User: The target is the Attractin/MKLN-like beta-propeller domain-containing protein from Bdelloidea.

Target sequence: MNYGREEHTESVLQNGKVLVTGGYGNDYRQSAELYDPSIENWSITSSMSYARYGHTASVLTNEKILVTGGYHHNMTNTVELYNPSTEDWTTFERMNYVRYYHTASVLLNGKVLVTGGFTSEDSNSNTAELY

Starting antibody Fv: VH: QVQLQQSDAELVKPGASVKISCKASGYEYTNYTMHWAKQKPEQGLEWIGYIKEYLGEIKYNEKFKGKATLTADKSSSTAYMQLNSLTSEDSAVYFCKRTNEGHWGQGTTLTVSS VL: DIQMTQSPASLSVSVGETVTITCRASENINDDIAWYQQKQGKSPQLLVYAAFLSFDGVPSRFSGSGSGTQYSLKINSLQSEDFGSYYCQHISKDSSTFGGGTRLEIK

The two are predicted to dock like this:
Amino acid sequence: MNYGREEHTESVLQNGKVLVTGGYGNDYRQSAELYDPSIENWSITSSMSYARYGHTASVLTNEKILVTGGYHHNMTNTVELYNPSTEDWTTFERMNYVRYYHTASVLLNGKVLVTGGFTSEDSNSNTAELY
Amino acid sequence: QVQLQQSDAELVKPGASVKISCKASGYEYTNYTMHWAKQKPEQGLEWIGYIKEYLGEIKYNEKFKGKATLTADKSSSTAYMQLNSLTSEDSAVYFCKRTNEGHWGQGTTLTVSS
Amino acid sequence: DIQMTQSPASLSVSVGETVTITCRASENINDDIAWYQQKQGKSPQLLVYAAFLSFDGVPSRFSGSGSGTQYSLKINSLQSEDFGSYYCQHISKDSSTFGGGTRLEIK
């Protein structure tokens, strides 16, 4: 990787590359990188609008990667999408709840179920939402 | 607050060149794509091309190859589009758009008048 | 290049009605489509990307749908501020094409 990261995400793309997003190093990361196993090397791609760690990344049925939540000085409810074909990010409608260390699952109907995580310093969330 | 500020309207003669600027503010150390589009009065939008400065990658709509030249200055957070050999067909509003934004620059009106 | 055929070209409707605008792509675009609103004299504003994902701050009455070659933008319970022009755009790594636009006017 070109940047050190902890609590980042890794997603295997349909073209065989690996997208790595965000995380924490010397500071919060908004950058993303692609690993190309055919050349065994990393390249920088476009950056998210929000730095984050403890977020989720879900590979959607249309091959795009949905990133939800995380932490940057506070928990966030922001949502971004990476399009592998353009190598660009776009921001989207926020989740109902701020969360980090939550889980996300892509449902058969193409929606993303987002569950749990922390919604405050003092409590785990028992909430879920469809995105 | 993130913003894209384009240079002022231009009135130029046929055959001249013009350089339109698009300055980004409120961003910090991010890799992005800057797109450019053309809109003639009461007509639709045409995509001109994009620049990914962080990769040194530029793509043009074939219609605009030789007409438009896209550049960027990372130190000033400014993208540029130069239009050459201007004719009345180049009279339009030109927009820039950064990929992480839901809105575009305010537009730069170019009038080519003999 | 991929062609985007947008319809209708114009539409006269009343506040409170539901509107559907469509774009047909000349080939499968795998949800690589954006929808924009443009008020007269203003720059376009993103409403929906990737066929169905709403841009941050867009009212919930706007929604996108479709797949393959057929895509739609729906406006439920139209508000007075929704009048203006609407465009679809296909975006790929190699090119981009806008639909011809839809002018939405008050009846």

Advisor: All structures and effects on binding described here are computed predictions, not laboratory measurements.

User: With each chain numbered sequentially, does VH Y54F give the target a stronger partner than the starting design?

Advisor: No, a weaker one is predicted. In CDR-H2, Y54 rests against target T45 and S46 and hydrogen-bonds to the S46 backbone. Phenylalanine keeps no stable contact, and VH N31 and N100 each lose a bond to target S47. The hydroxyl may help seat the ring. The starting design remains the incumbent.

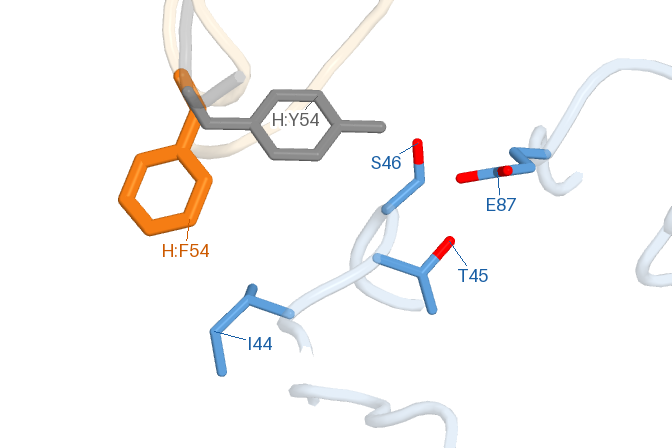
VH Y54F near target I44, T45, S46 and E87, with the old side chain gray, the new one orange and target residues blue. Each close-up shows one of several predicted models, with close polar atoms joined by dashes; the text goes by what most predictions agree on, which may be fewer bonds.

User: Rate VL L53F for its effect on binding.

Advisor: Most likely neutral, by the prediction. This CDR-L2 leucine lies against target L81 and F92, and phenylalanine also reaches L60, L66 and Y131. Contacts lost at VH N100, VL F55 and VL D56 may offset the wider hydrophobic coverage. Leucine stays.

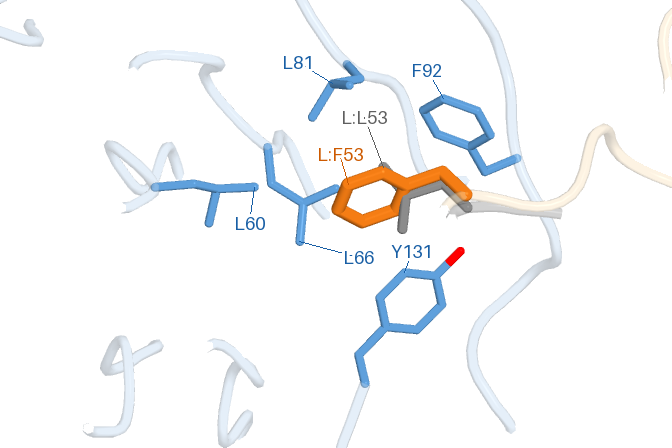
VL L53F with target L60, L66, L81, F92 and Y131.

User: Tag the VH L55K variant as better, worse or a tie.

Advisor: Better, as modelled. The CDR-H2 leucine only grazes target I44 and E87, whereas lysine forms a salt bridge with E87. VH E101 also gains a hydrogen bond to target S49. Pairing opposite charges probably makes better use of this position, and the variant becomes the incumbent.

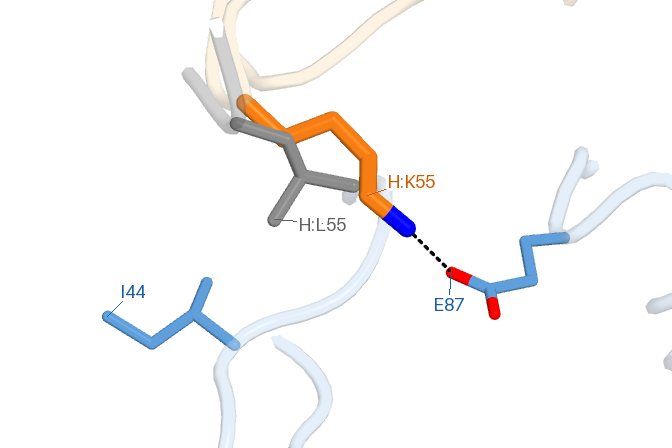
VH L55K beside target I44 and E87.

User: True or false: relative to the incumbent, VH N31H would favor binding.

Advisor: False; predicted binding is about the same. Both residues at this CDR-H1 position touch target S46 and bond to the backbones of T45 and S47. Histidine adds contact with target I44 but gives up another bond to S47, apparently an even trade. Asparagine stays.

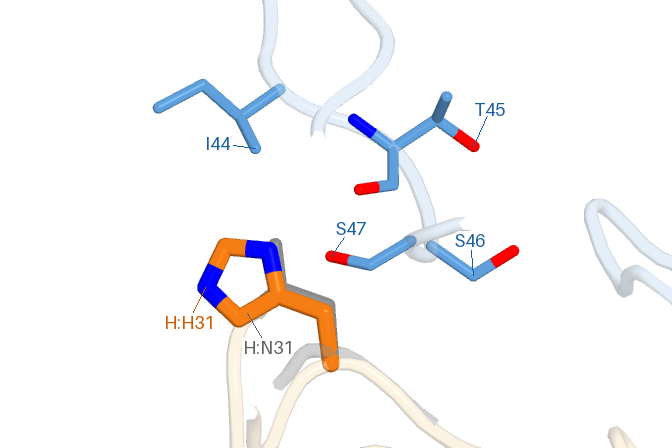
VH N31H alongside target I44, T45, S46 and S47.

User: VH Y54R would impair recognition of the target. True?

Advisor: True, recognition is predicted to suffer greatly. The incumbent's tyrosine sits against target T45 and S46. With arginine, the complex has no reliable modelled arrangement, so there are no new contacts to interpret. A flexible, charged chain may be a poor substitute for the ring, and the edit is dropped.

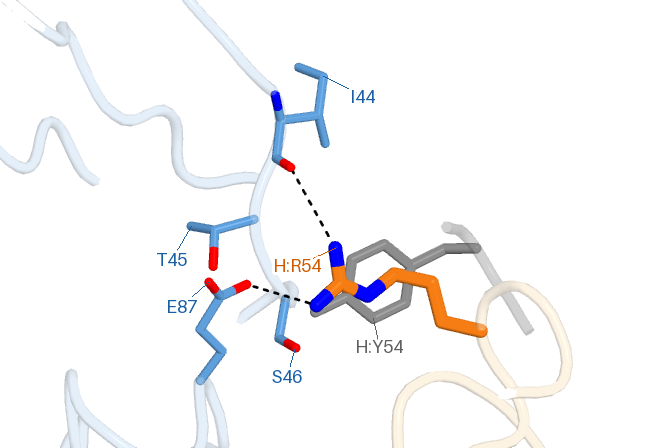
VH Y54R with target I44, T45, S46 and E87.

User: Does VH Y54G give the target a stronger partner than the incumbent?

Advisor: No, a weaker one is expected. Glycine has no side chain to lay against target T45 and S46 and makes no lasting contact. VH N31 and E101 also lose hydrogen bonds, suggesting that the ring supports the interface around it. Tyrosine stays.

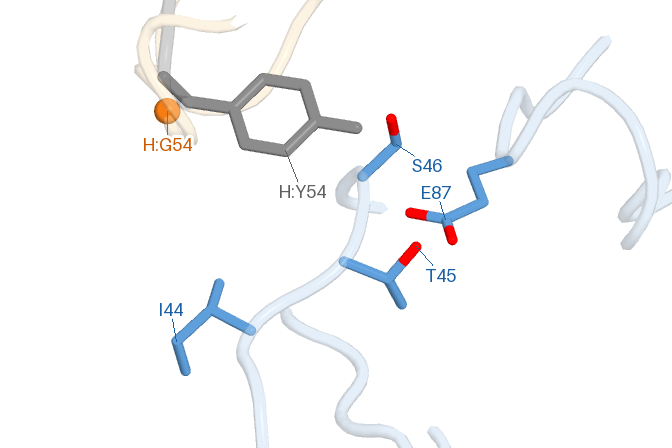
VH Y54G near target I44, T45, S46 and E87.

User: How would you rate VL F52Y?

Advisor: Most likely beneficial, according to the prediction. This CDR-L2 phenylalanine brushes target N62, and tyrosine only skims L60 and N62. Farther away, VH Y54 gains contact with target I44. These small differences do not clearly explain the gain. The edit joins VH L55K in the incumbent.

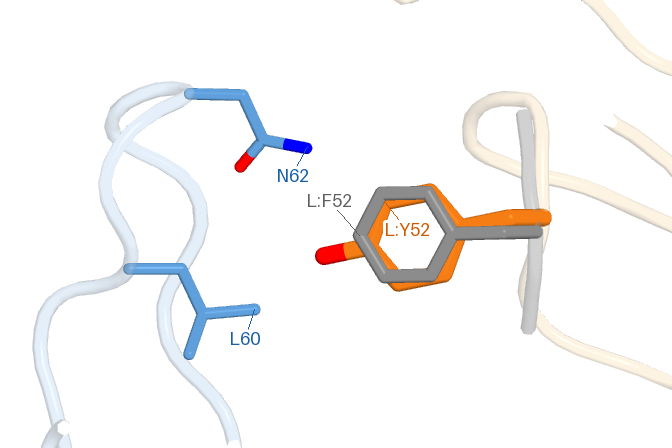
VL F52Y beside target L60 and N62.

User: Tag the variant combining VH T99V and VL Y49S: better, worse or tie?

Advisor: Better in the prediction, so both edits carry forward. In CDR-H3, valine rests against target D88 just as threonine does. In the VL framework, Y49 touches target L81, T90 and F92 and hydrogen-bonds to N83, while serine keeps only F92. VH N100 also loses a backbone bond with target W89, and VL A50 loses contact with target K64. The contacts do not explain the improvement, and neither edit can be credited alone.

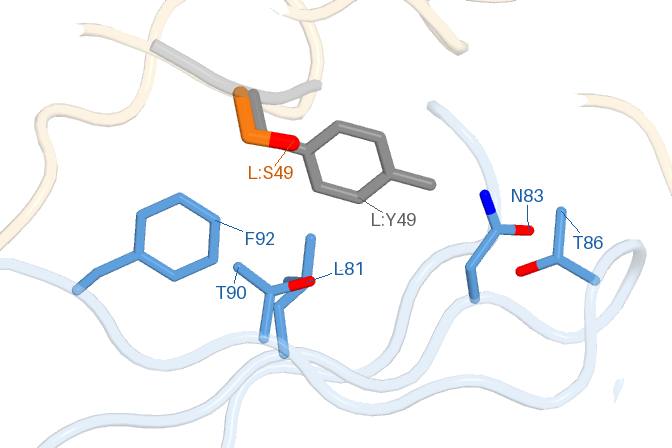
VL Y49S with target L81, N83, T86, T90 and F92.

User: True or false: VL Y52I together with VL I91G would favor binding.

Advisor: False; the pair is predicted to disfavor it. Isoleucine at VL 52 loses the light touch on target L60 and N62, while CDR-L3 position 91 grazes target T86 either way. VH T30 loses contact with target Q30, and VL D32 its bond to target S85. Removing the ring or loosening the loop with glycine could be responsible, but their effects cannot be separated. Neither is kept.

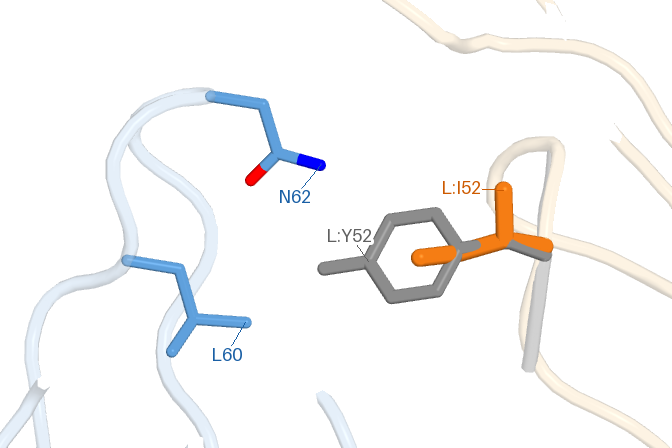
VL Y52I near target L60 and N62.

User: VH T33V would impair recognition. Is that true?

Advisor: True, and the predicted loss is large. This CDR-H1 threonine hydrogen-bonds to target D88. Valine is similar in size and still touches D88, but offers the carboxylate no hydroxyl. VH K52 loses its links to target T86 and D88 and pairs with E87, which also gains a bond from VH Y54. The polar network around D88 seems worth much more than these replacements, so threonine stays.

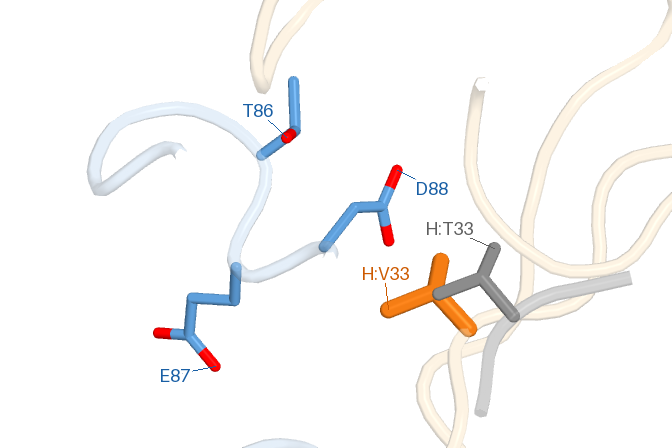
VH T33V with target T86, E87 and D88.

User: Could you check whether VH N100F gives the target a stronger partner?

Advisor: It gives a far weaker one, as modelled. This CDR-H3 asparagine hydrogen-bonds to target S49 and the S47 backbone, while its own backbone bonds to T91. Phenylalanine keeps the backbone pairing with T91 and presses against target S47, M48, S49 and W89, but loses the other bonds. Added bulk apparently cannot replace polar partners here, and the edit is dropped.

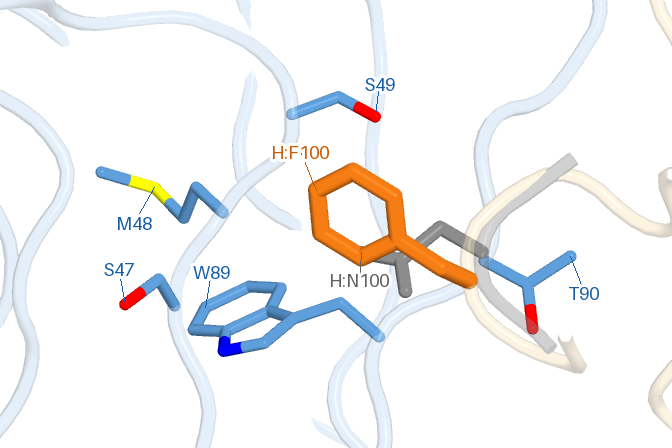
VH N100F among target S47, M48, S49, W89 and T90.

User: Rate VH Y54F, this time on the current incumbent.

Advisor: Most likely harmful, the prediction says. Here phenylalanine does stay against target T45 and S46, but it loses the I44 contact and the bond to the S46 backbone. VH T30 and VL D32 lose contacts too. A decline in both backgrounds suggests that the hydroxyl matters as well as the ring. Tyrosine stays.

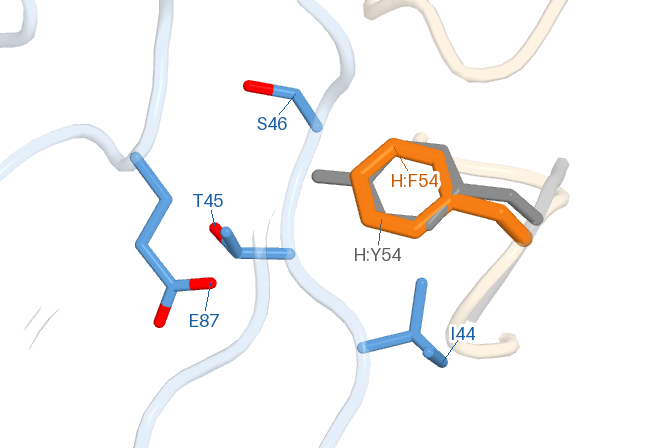
VH Y54F beside target I44, T45, S46 and E87.

User: Which tag fits the VL K93R variant: better, worse or tie?

Advisor: A predicted tie. The CDR-L3 lysine hardly reaches target S85 and T86, while arginine lies against T86 and E87 and forms a salt bridge with E87. That acid already pairs with VH K55, which may limit the value of another positive partner. The incumbent is unchanged.

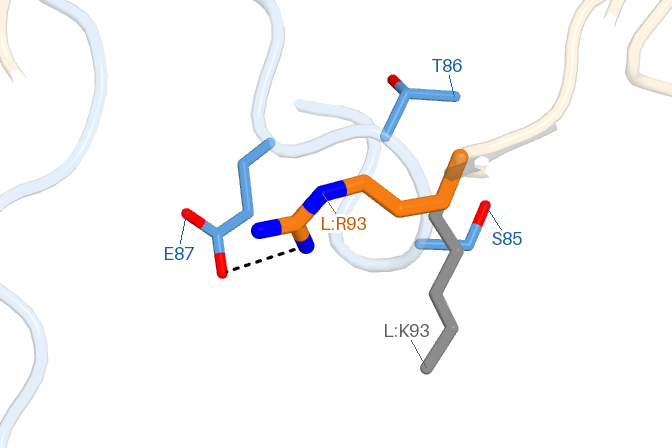
VL K93R with target S85, T86 and E87.

User: True or false: VL D32L would favor binding relative to the incumbent.

Advisor: False; it is expected to disfavor binding strongly. This CDR-L1 aspartate forms a salt bridge with target K64 and hydrogen bonds with N83 and S85. Leucine can make none of these and merely brushes those residues. Neighboring VL N30 and D31 lose their hydrogen bonds too, so the aspartate probably anchors the loop. It stays.

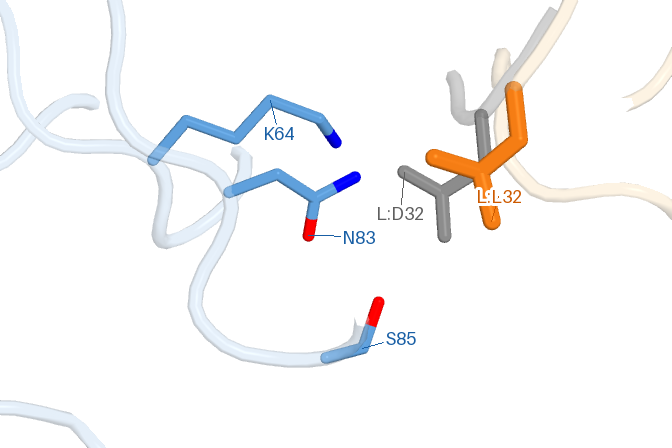
VL D32L near target K64, N83 and S85.

User: On this incumbent, VH N31H would impair recognition. True?

Advisor: Not true; predicted recognition holds steady. Histidine again keeps the bonds to the backbones of target T45 and S47 and the contact with S46, trading another S47 bond for packing. VH T30 loses contact with target Q30 and S47 at no evident net cost. The edit is not adopted.

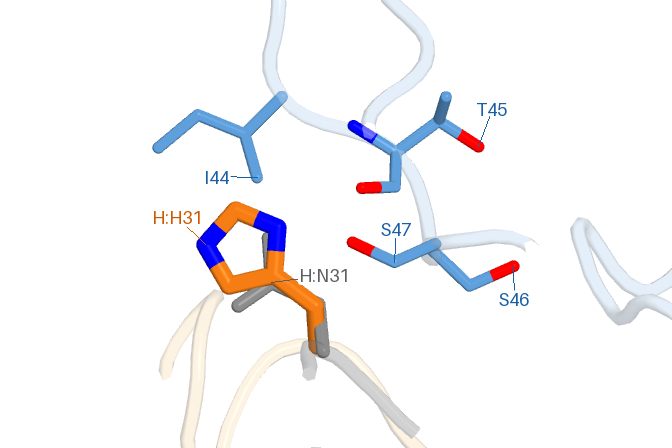
VH N31H with target I44, T45, S46 and S47.

User: Which design is best overall?

Advisor: The one carrying VH L55K, VH T99V, VL Y49S and VL F52Y. It is predicted to bind far better than the start, with a confidently modelled interface.

Final sequence: VH: QVQLQQSDAELVKPGASVKISCKASGYEYTNYTMHWAKQKPEQGLEWIGYIKEYKGEIKYNEKFKGKATLTADKSSSTAYMQLNSLTSEDSAVYFCKRVNEGHWGQGTTLTVSS VL: DIQMTQSPASLSVSVGETVTITCRASENINDDIAWYQQKQGKSPQLLVSAAYLSFDGVPSRFSGSGSGTQYSLKINSLQSEDFGSYYCQHISKDSSTFGGGTRLEIK

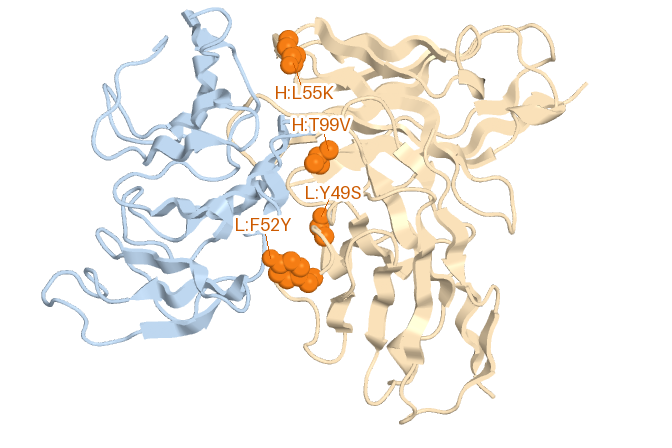
The whole final complex, with the target pale blue, the binder pale orange and side chains that differ from the start as orange spheres.

User: What does this target want from a binder?

Advisor: The predictions favor well-matched polar side chains: a hydroxyl at VH 33 for target D88, an amide at VH 100 for target S47 and S49, and a carboxylate at VL 32 for target K64, N83 and S85. They also favor tyrosine at VH 54, lying along target I44 to S46, and lysine at VH 55, facing target E87. Tyrosine at VL 52 and the combination of VH V99 with VL S49 are preferred for less clear reasons.

VH 31, VL 53 and VL 93 tolerate the alternatives tried, but their new contacts bring no predicted gain. The predictions argue against replacing VH Y54, even with phenylalanine, and strongly against trading the polar bonds of VH T33, VH N100 or VL D32 for hydrophobic side chains.